Side-chain swaps in a minibinder against a Paenibacillus phage portal protein

The target was a phage portal protein from Paenibacillus, or possibly one domain of it. Its binding site combined a beta strand, the neighbouring loops and the hydrophobic face of a helix.

Target sequence: MNPALAILYMYPSADPTKDFMVQDDGDGKGPYIAAWNLDKPKPTEAELQAAWKAYQEAEANKPPELTELEQLQKENLLLKSQNNALSERADFIEDIIAEMAMRVYQ

Starting minibinder, 86 residues: SKKKRIKLARLEVPKKDKKFTVIFVAKFKGKELPLTLEIDGNDPSAYVPFSKKLDKDFDNYEPVAEIEKIENGKIYINVYLEEKDN

In the starting model, the binder's second strand paired with the target's strand, with backbone hydrogen bonds from binder Thr21 to target Asp24 and from binder Ile23 to target Val22. Binder Val25 lay against the target helix at Ala4, Leu5 and Leu8, while binder Lys16 and Lys18 formed salt bridges with target Asp25. All structures and binding effects here, however plausible, were computed rather than measured. Each mutant was built from and compared with the best design so far, called the reference.

1. With V13M, binding to the target was predicted to be better. Val13, on the binder's first strand, had packed against target Met21. The longer, more flexible methionine only grazed target Met21 and Gln23, and the binder shifted its pose. The gain may have come from that repositioning, since the local contacts did not explain it. This mutant became the reference.

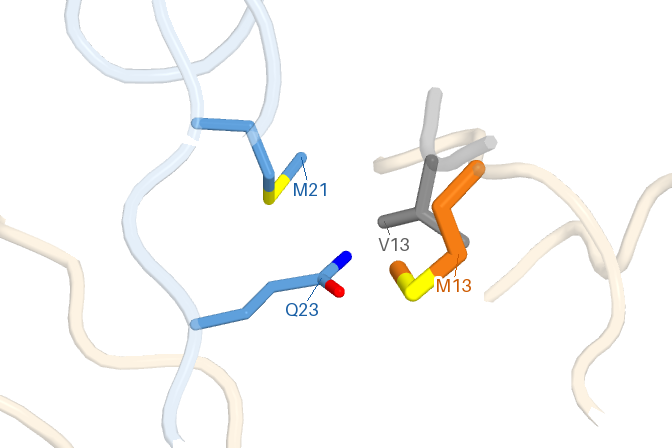
The V13M swap, with the old side chain in gray, the new one in orange, and target Met21 and Gln23 in blue. Here and below, any dashes link polar atoms that lie close in one sampled model; the text follows the consensus of the predictions, so the two can differ.

2. The model suggested that F24K severely hindered recognition of the target. Phe24, on the binder's second strand, had lightly touched target Ala4 and Pro16, and with lysine there no reliable complex emerged. A charged side chain probably suited these nonpolar neighbours much less than an aromatic ring did. Phe24 stayed.

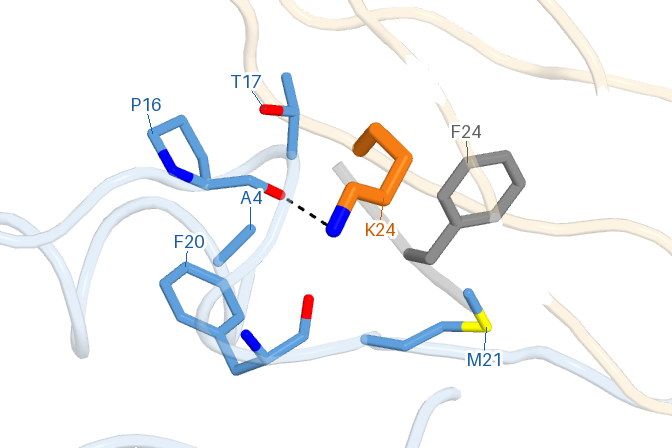
The F24K swap with target Ala4, Pro16, Thr17, Phe20 and Met21.

3. A9T in the binder greatly weakened predicted binding. Ala9, on the first strand, had rested against Thr17 in a target loop, whereas the mutant could not be placed with confidence. Threonine adds a branch and a hydroxyl close to the backbone, and there may have been too little room for them. The swap was dropped.

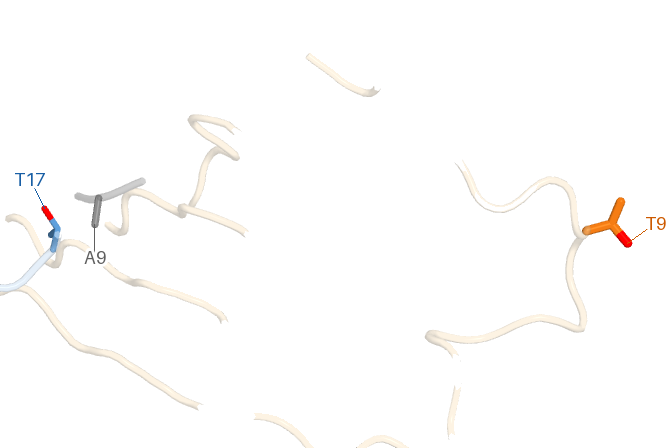
The A9T mutant laid onto the reference pose, beside target Thr17.

4. When R10Y and L11I were made together, the expected binding improved. On the binder's first strand, Tyr10 only brushed target Thr17, as Arg10 had. Leu11 had packed against that threonine, while Ile11 made light contact with it and with target Met21. Elsewhere, binder Ala9 eased away from target Thr17, and binder Phe24 settled against target Pro16 and Thr17. Tyrosine and isoleucine both favor strands and may have helped seat that ring, but neither swap could be credited alone. Both went into the new reference.

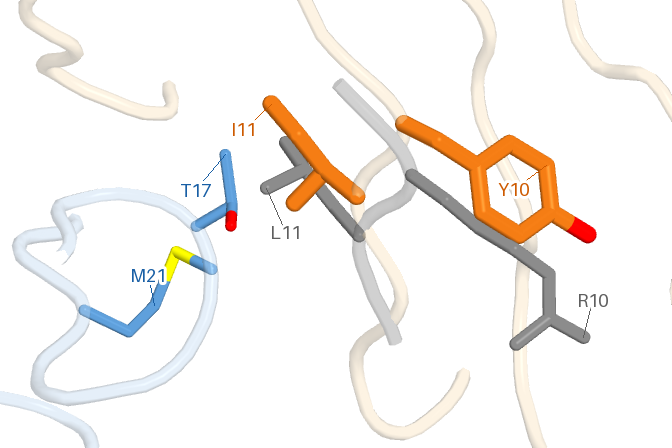
The R10Y and L11I swaps with target Thr17 and Met21.

5. Modelling suggested that E12N with L54D badly impaired recognition. Binder Glu12, on the first strand, had only skimmed target Met21, and binder Leu54, in a loop, had no consistent target contact. The mutant gave no trustworthy pose, which such sparse contacts did not explain. Replacing leucine with a charged residue might have disturbed the binder's own fold, but the swaps were not tested separately. Neither was kept.

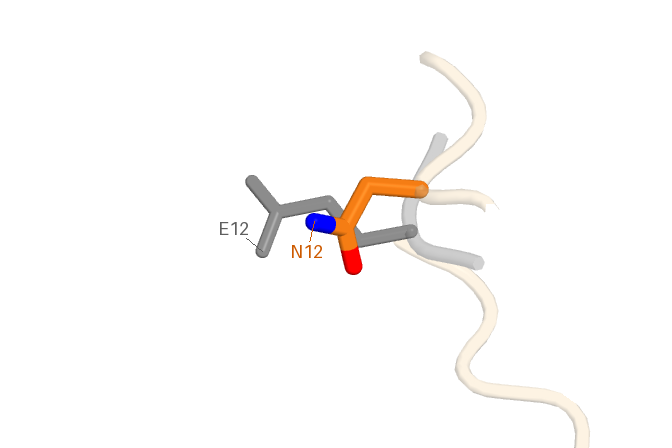
The E12N swap laid onto the reference pose, with no target residue near enough to draw.

6. I11A plus K56Q weakened computed binding by a wide margin. Binder Ile11 had lightly contacted target Thr17 and Met21, binder Lys56 sat in a loop with no steady partner at this stage, and the mutant had no dependable placement. Removing hydrophobic bulk from the first strand was a plausible cause, though the pairing left that unproven. The reference was unchanged.

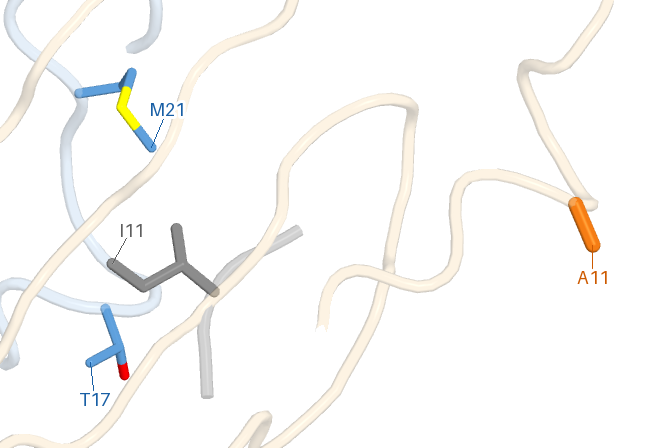
The I11A swap laid onto the reference pose, with target Thr17 and Met21.

7. With P44V, binding was likely to be better, according to the prediction. Neither proline nor valine at this position on the binder's fourth strand made lasting contact with the target. Elsewhere, binder Glu32 came to rest on target Leu8, and binder Lys18 lost its salt bridge to target Asp25. Valine restores a backbone NH and suits a strand better than proline, so the benefit probably came indirectly through the binder's fold. This mutant became the reference.

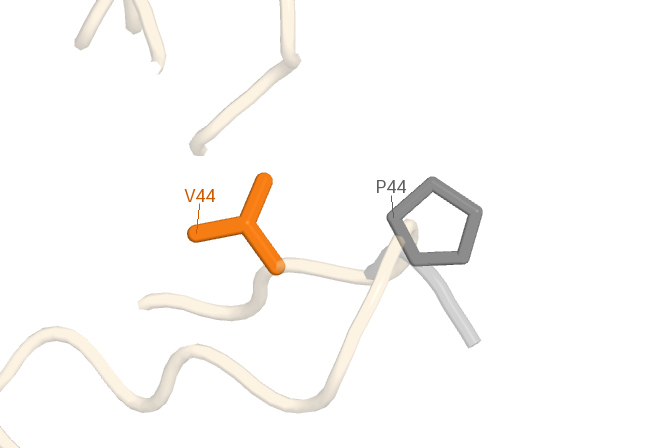
The P44V swap, with the old binder laid onto the new pose and no target residue close enough to show.

8. The model suggested that K56N had little effect on recognition. In the current reference, binder Lys56 lay against Glu68, on a target helix, and formed a salt bridge with it. The shorter, neutral asparagine only just reached target Glu68 and Gln71. The charge pair apparently added little, as is common when salt bridges compete with water. Lys56 was retained.

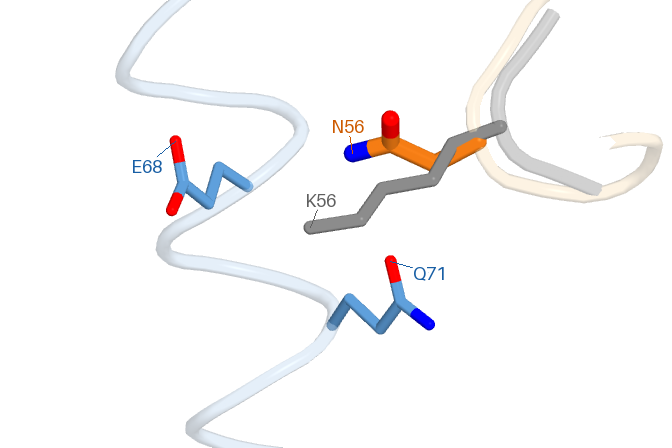
The K56N swap with target Glu68 and Gln71.

9. K16P in the binder sharply reduced predicted binding. From its loop, Lys16 had hydrogen-bonded to target Gln23 and Tyr32 and formed a salt bridge with target Asp25. Proline, which has neither the reach nor the charged amine, kept none of this. Binder Ile23 also lost its packing against target Pro31, although binder Thr21 gained some against target Asp24. Losing the polar network probably drove the result, perhaps along with a constrained loop. The swap was rejected.

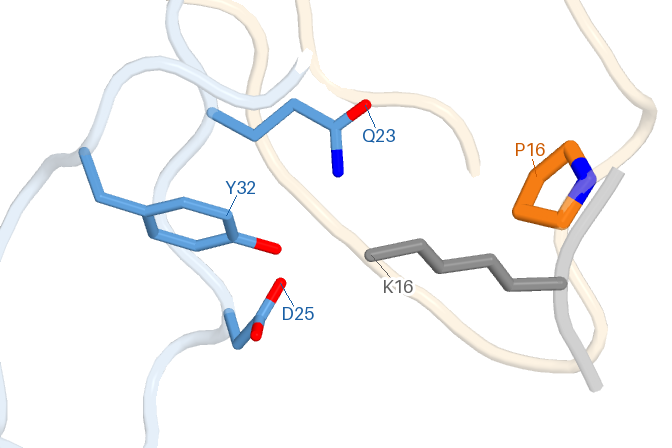
The K16P swap with target Gln23, Asp25 and Tyr32.

10. With Y10T, binding was expected to be comparable. Tyrosine and threonine at this position on the binder's first strand both made only glancing contact with target Thr17. The aromatic ring therefore seemed dispensable, at least when another strand-favoring residue replaced it. The reference kept Tyr10.

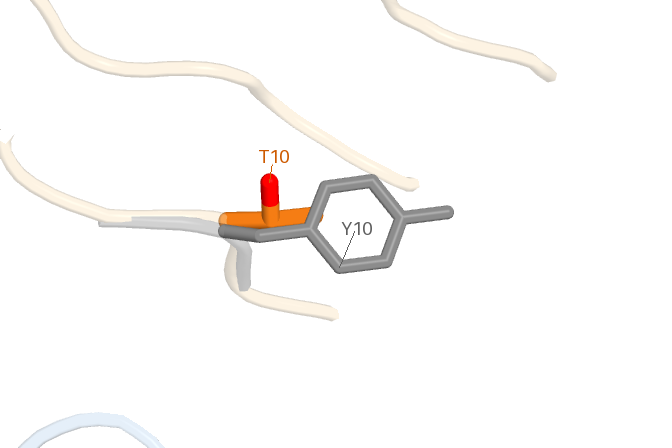
The Y10T swap, with no target residue near enough to draw.

11. Modelling indicated that I23L left recognition about the same. Binder Ile23 had packed against target Val22 and Pro31 while hydrogen-bonding to the backbone of that valine. Leucine preserved all of this and also lay against target Asn2, with no clear benefit. Either hydrophobic isomer apparently filled the space without upsetting the strand pairing. Ile23 stayed.

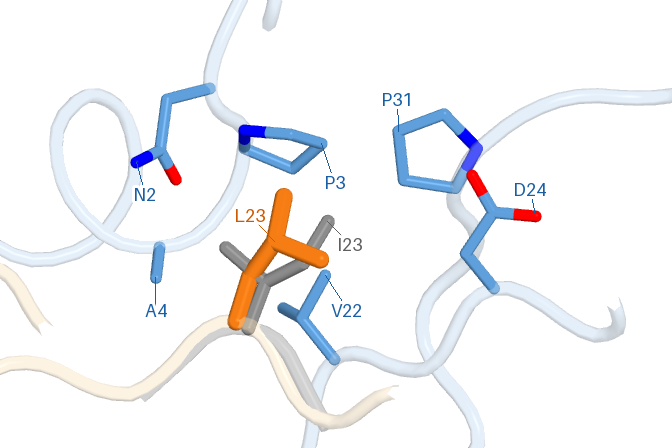
The I23L swap with target Asn2, Pro3, Ala4, Val22, Asp24 and Pro31.

12. P34I in the binder greatly weakened modelled binding. Pro34, on the third strand, had only grazed target Asn2 and Leu5, yet the isoleucine mutant had no convincing bound pose. Those faint contacts hardly accounted for the loss. Proline may have held the strand in a useful shape, or the larger side chain may have fitted poorly beside the target helix. The swap was discarded.

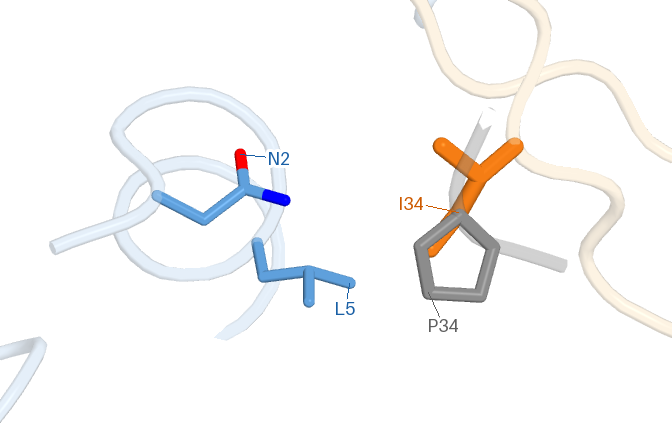
The P34I swap with target Asn2 and Leu5.

13. When A9V and K56D were combined, binding was predicted to be far poorer. Binder Ala9 had lightly touched target Thr17, binder Lys56 had paired with target Glu68, and the mutant could not be positioned reliably. Valine branches like the threonine in mutant 3, so crowding at position 9 was a reasonable suspect. Aspartate might also have repelled target Glu68, and the effects could not be separated. Neither swap was carried forward.

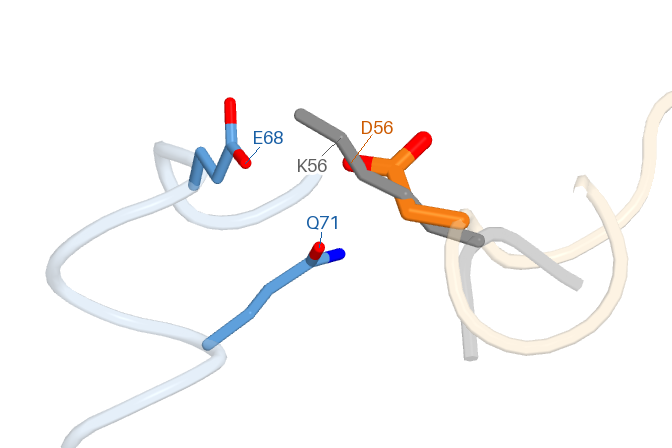
The K56D swap laid onto the reference pose, with target Glu68 and Gln71.

14. The model suggested that D57A made no appreciable difference to recognition. Neither aspartate nor alanine at this binder loop position held a steady contact with the target, so there was seemingly little to gain or lose by removing the charge. The reference stood.

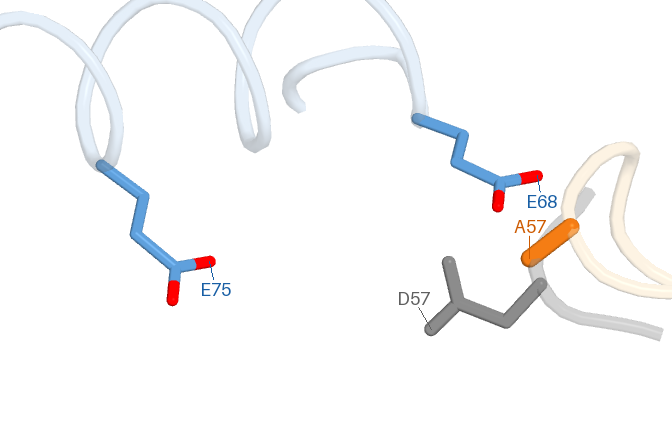
The D57A swap with target Glu68 and Glu75.

15. P34H plus K56N strongly weakened computed binding. Binder His34 pressed against target Leu5, which proline had only brushed, and binder Asn56 lost the link to target Glu68. Binder Ala9 and Val22 gained packing against target Thr17 and Gln23, respectively. However, binder Phe24 no longer packed against target Pro16, nor binder Val25 against target Ala4, and binder Lys27 lost its hydrogen bond to the backbone of target Ala14. Because K56N alone had been about neutral, P34H was the likely cause, perhaps by displacing the second strand. Both swaps were dropped.

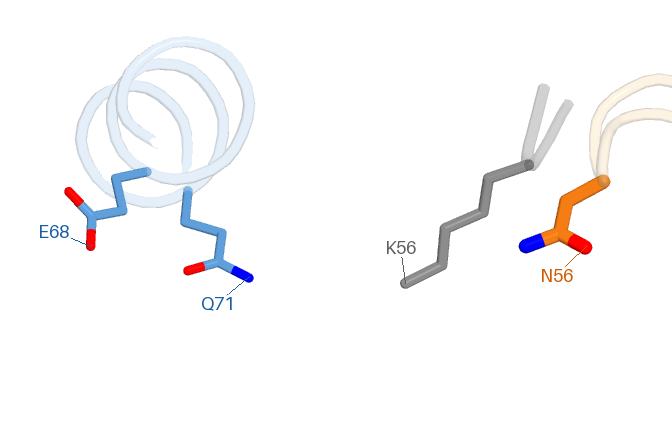
The K56N swap of this double mutant, with target Glu68 and Gln71.

16. With K56Y, predicted binding was comparable. The binder's new tyrosine made no consistent target contact, giving up the lysine's packing and salt bridge with target Glu68. As in mutant 8, that interaction appeared optional. The reference again kept Lys56.

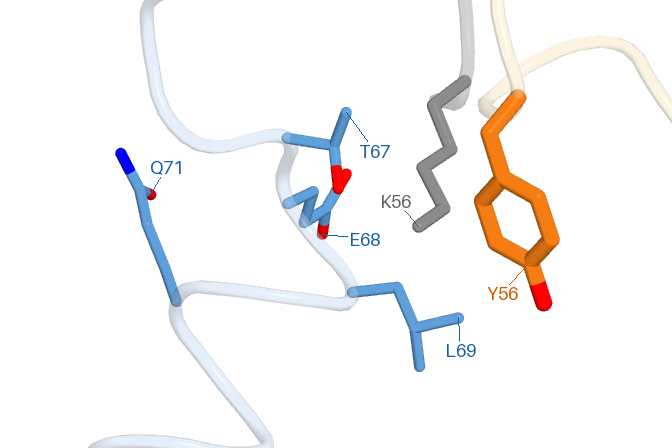
The K56Y swap with target Thr67, Glu68, Leu69 and Gln71.

17. The model suggested that I23V with F24N severely hindered recognition. Binder Val23 kept the backbone hydrogen bond and packing with target Val22 but no longer packed against target Pro31. Binder Asn24 merely skimmed target Pro16 and Thr17, where phenylalanine had sat firmly. The pose shifted, and binder Lys27 lost its packing against target Pro16 and its hydrogen bonds to the backbone of target Pro12 and Ala14. Both swaps removed hydrophobic surface from the second strand, so either could have contributed. Neither was kept.

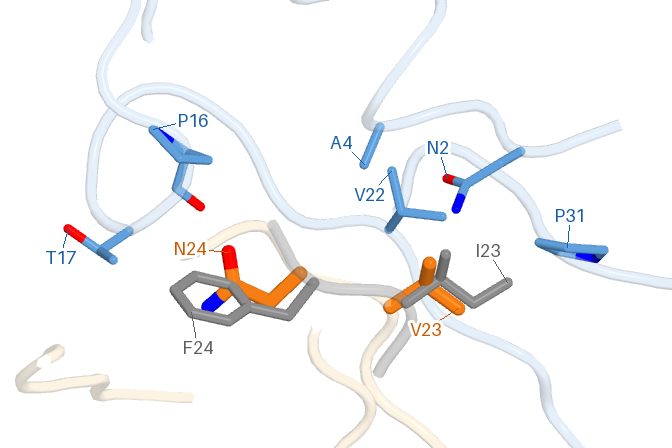
The I23V and F24N swaps with target Asn2, Ala4, Pro16, Thr17, Val22 and Pro31.

The best design overall was mutant 7, carrying R10Y, L11I, V13M and P44V. It was predicted to bind far better than the starting design, and its interface was modelled with confidence.

Final sequence: SKKKRIKLAYIEMPKKDKKFTVIFVAKFKGKELPLTLEIDGNDVSAYVPFSKKLDKDFDNYEPVAEIEKIENGKIYINVYLEEKDN

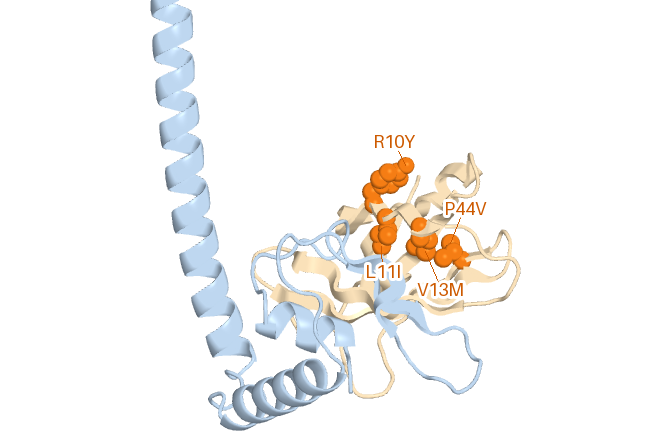
The whole final complex, with the target in pale blue, the binder in pale orange and the side chains that differ from the start as orange spheres.

For this target, the predictions favored a binder strand paired through its backbone with target Val22 and Asp24 and lined with hydrophobic side chains. That meant isoleucine or leucine at binder position 23 against target Val22 and Pro31, phenylalanine at 24 against target Pro16 and Thr17, and methionine at 13 beside target Met21. They also favored a long, positively charged side chain at binder position 16, where lysine reached target Gln23, Asp25 and Tyr32. Binder Phe20, Val22, Val25, Lys27 and Glu32 made further contacts but were never varied.

Away from those contacts, the predictions preferred valine to proline at binder position 44 and tolerated the uncharged replacements tried singly at 10, 56 and 57. They argued against branched residues in place of binder Ala9, proline at 16, charged or polar residues at 24, and bulkier replacements for Pro34. Shrinking binder Ile11 or putting a charge at Leu54 also looked risky, although that evidence came only from double mutants.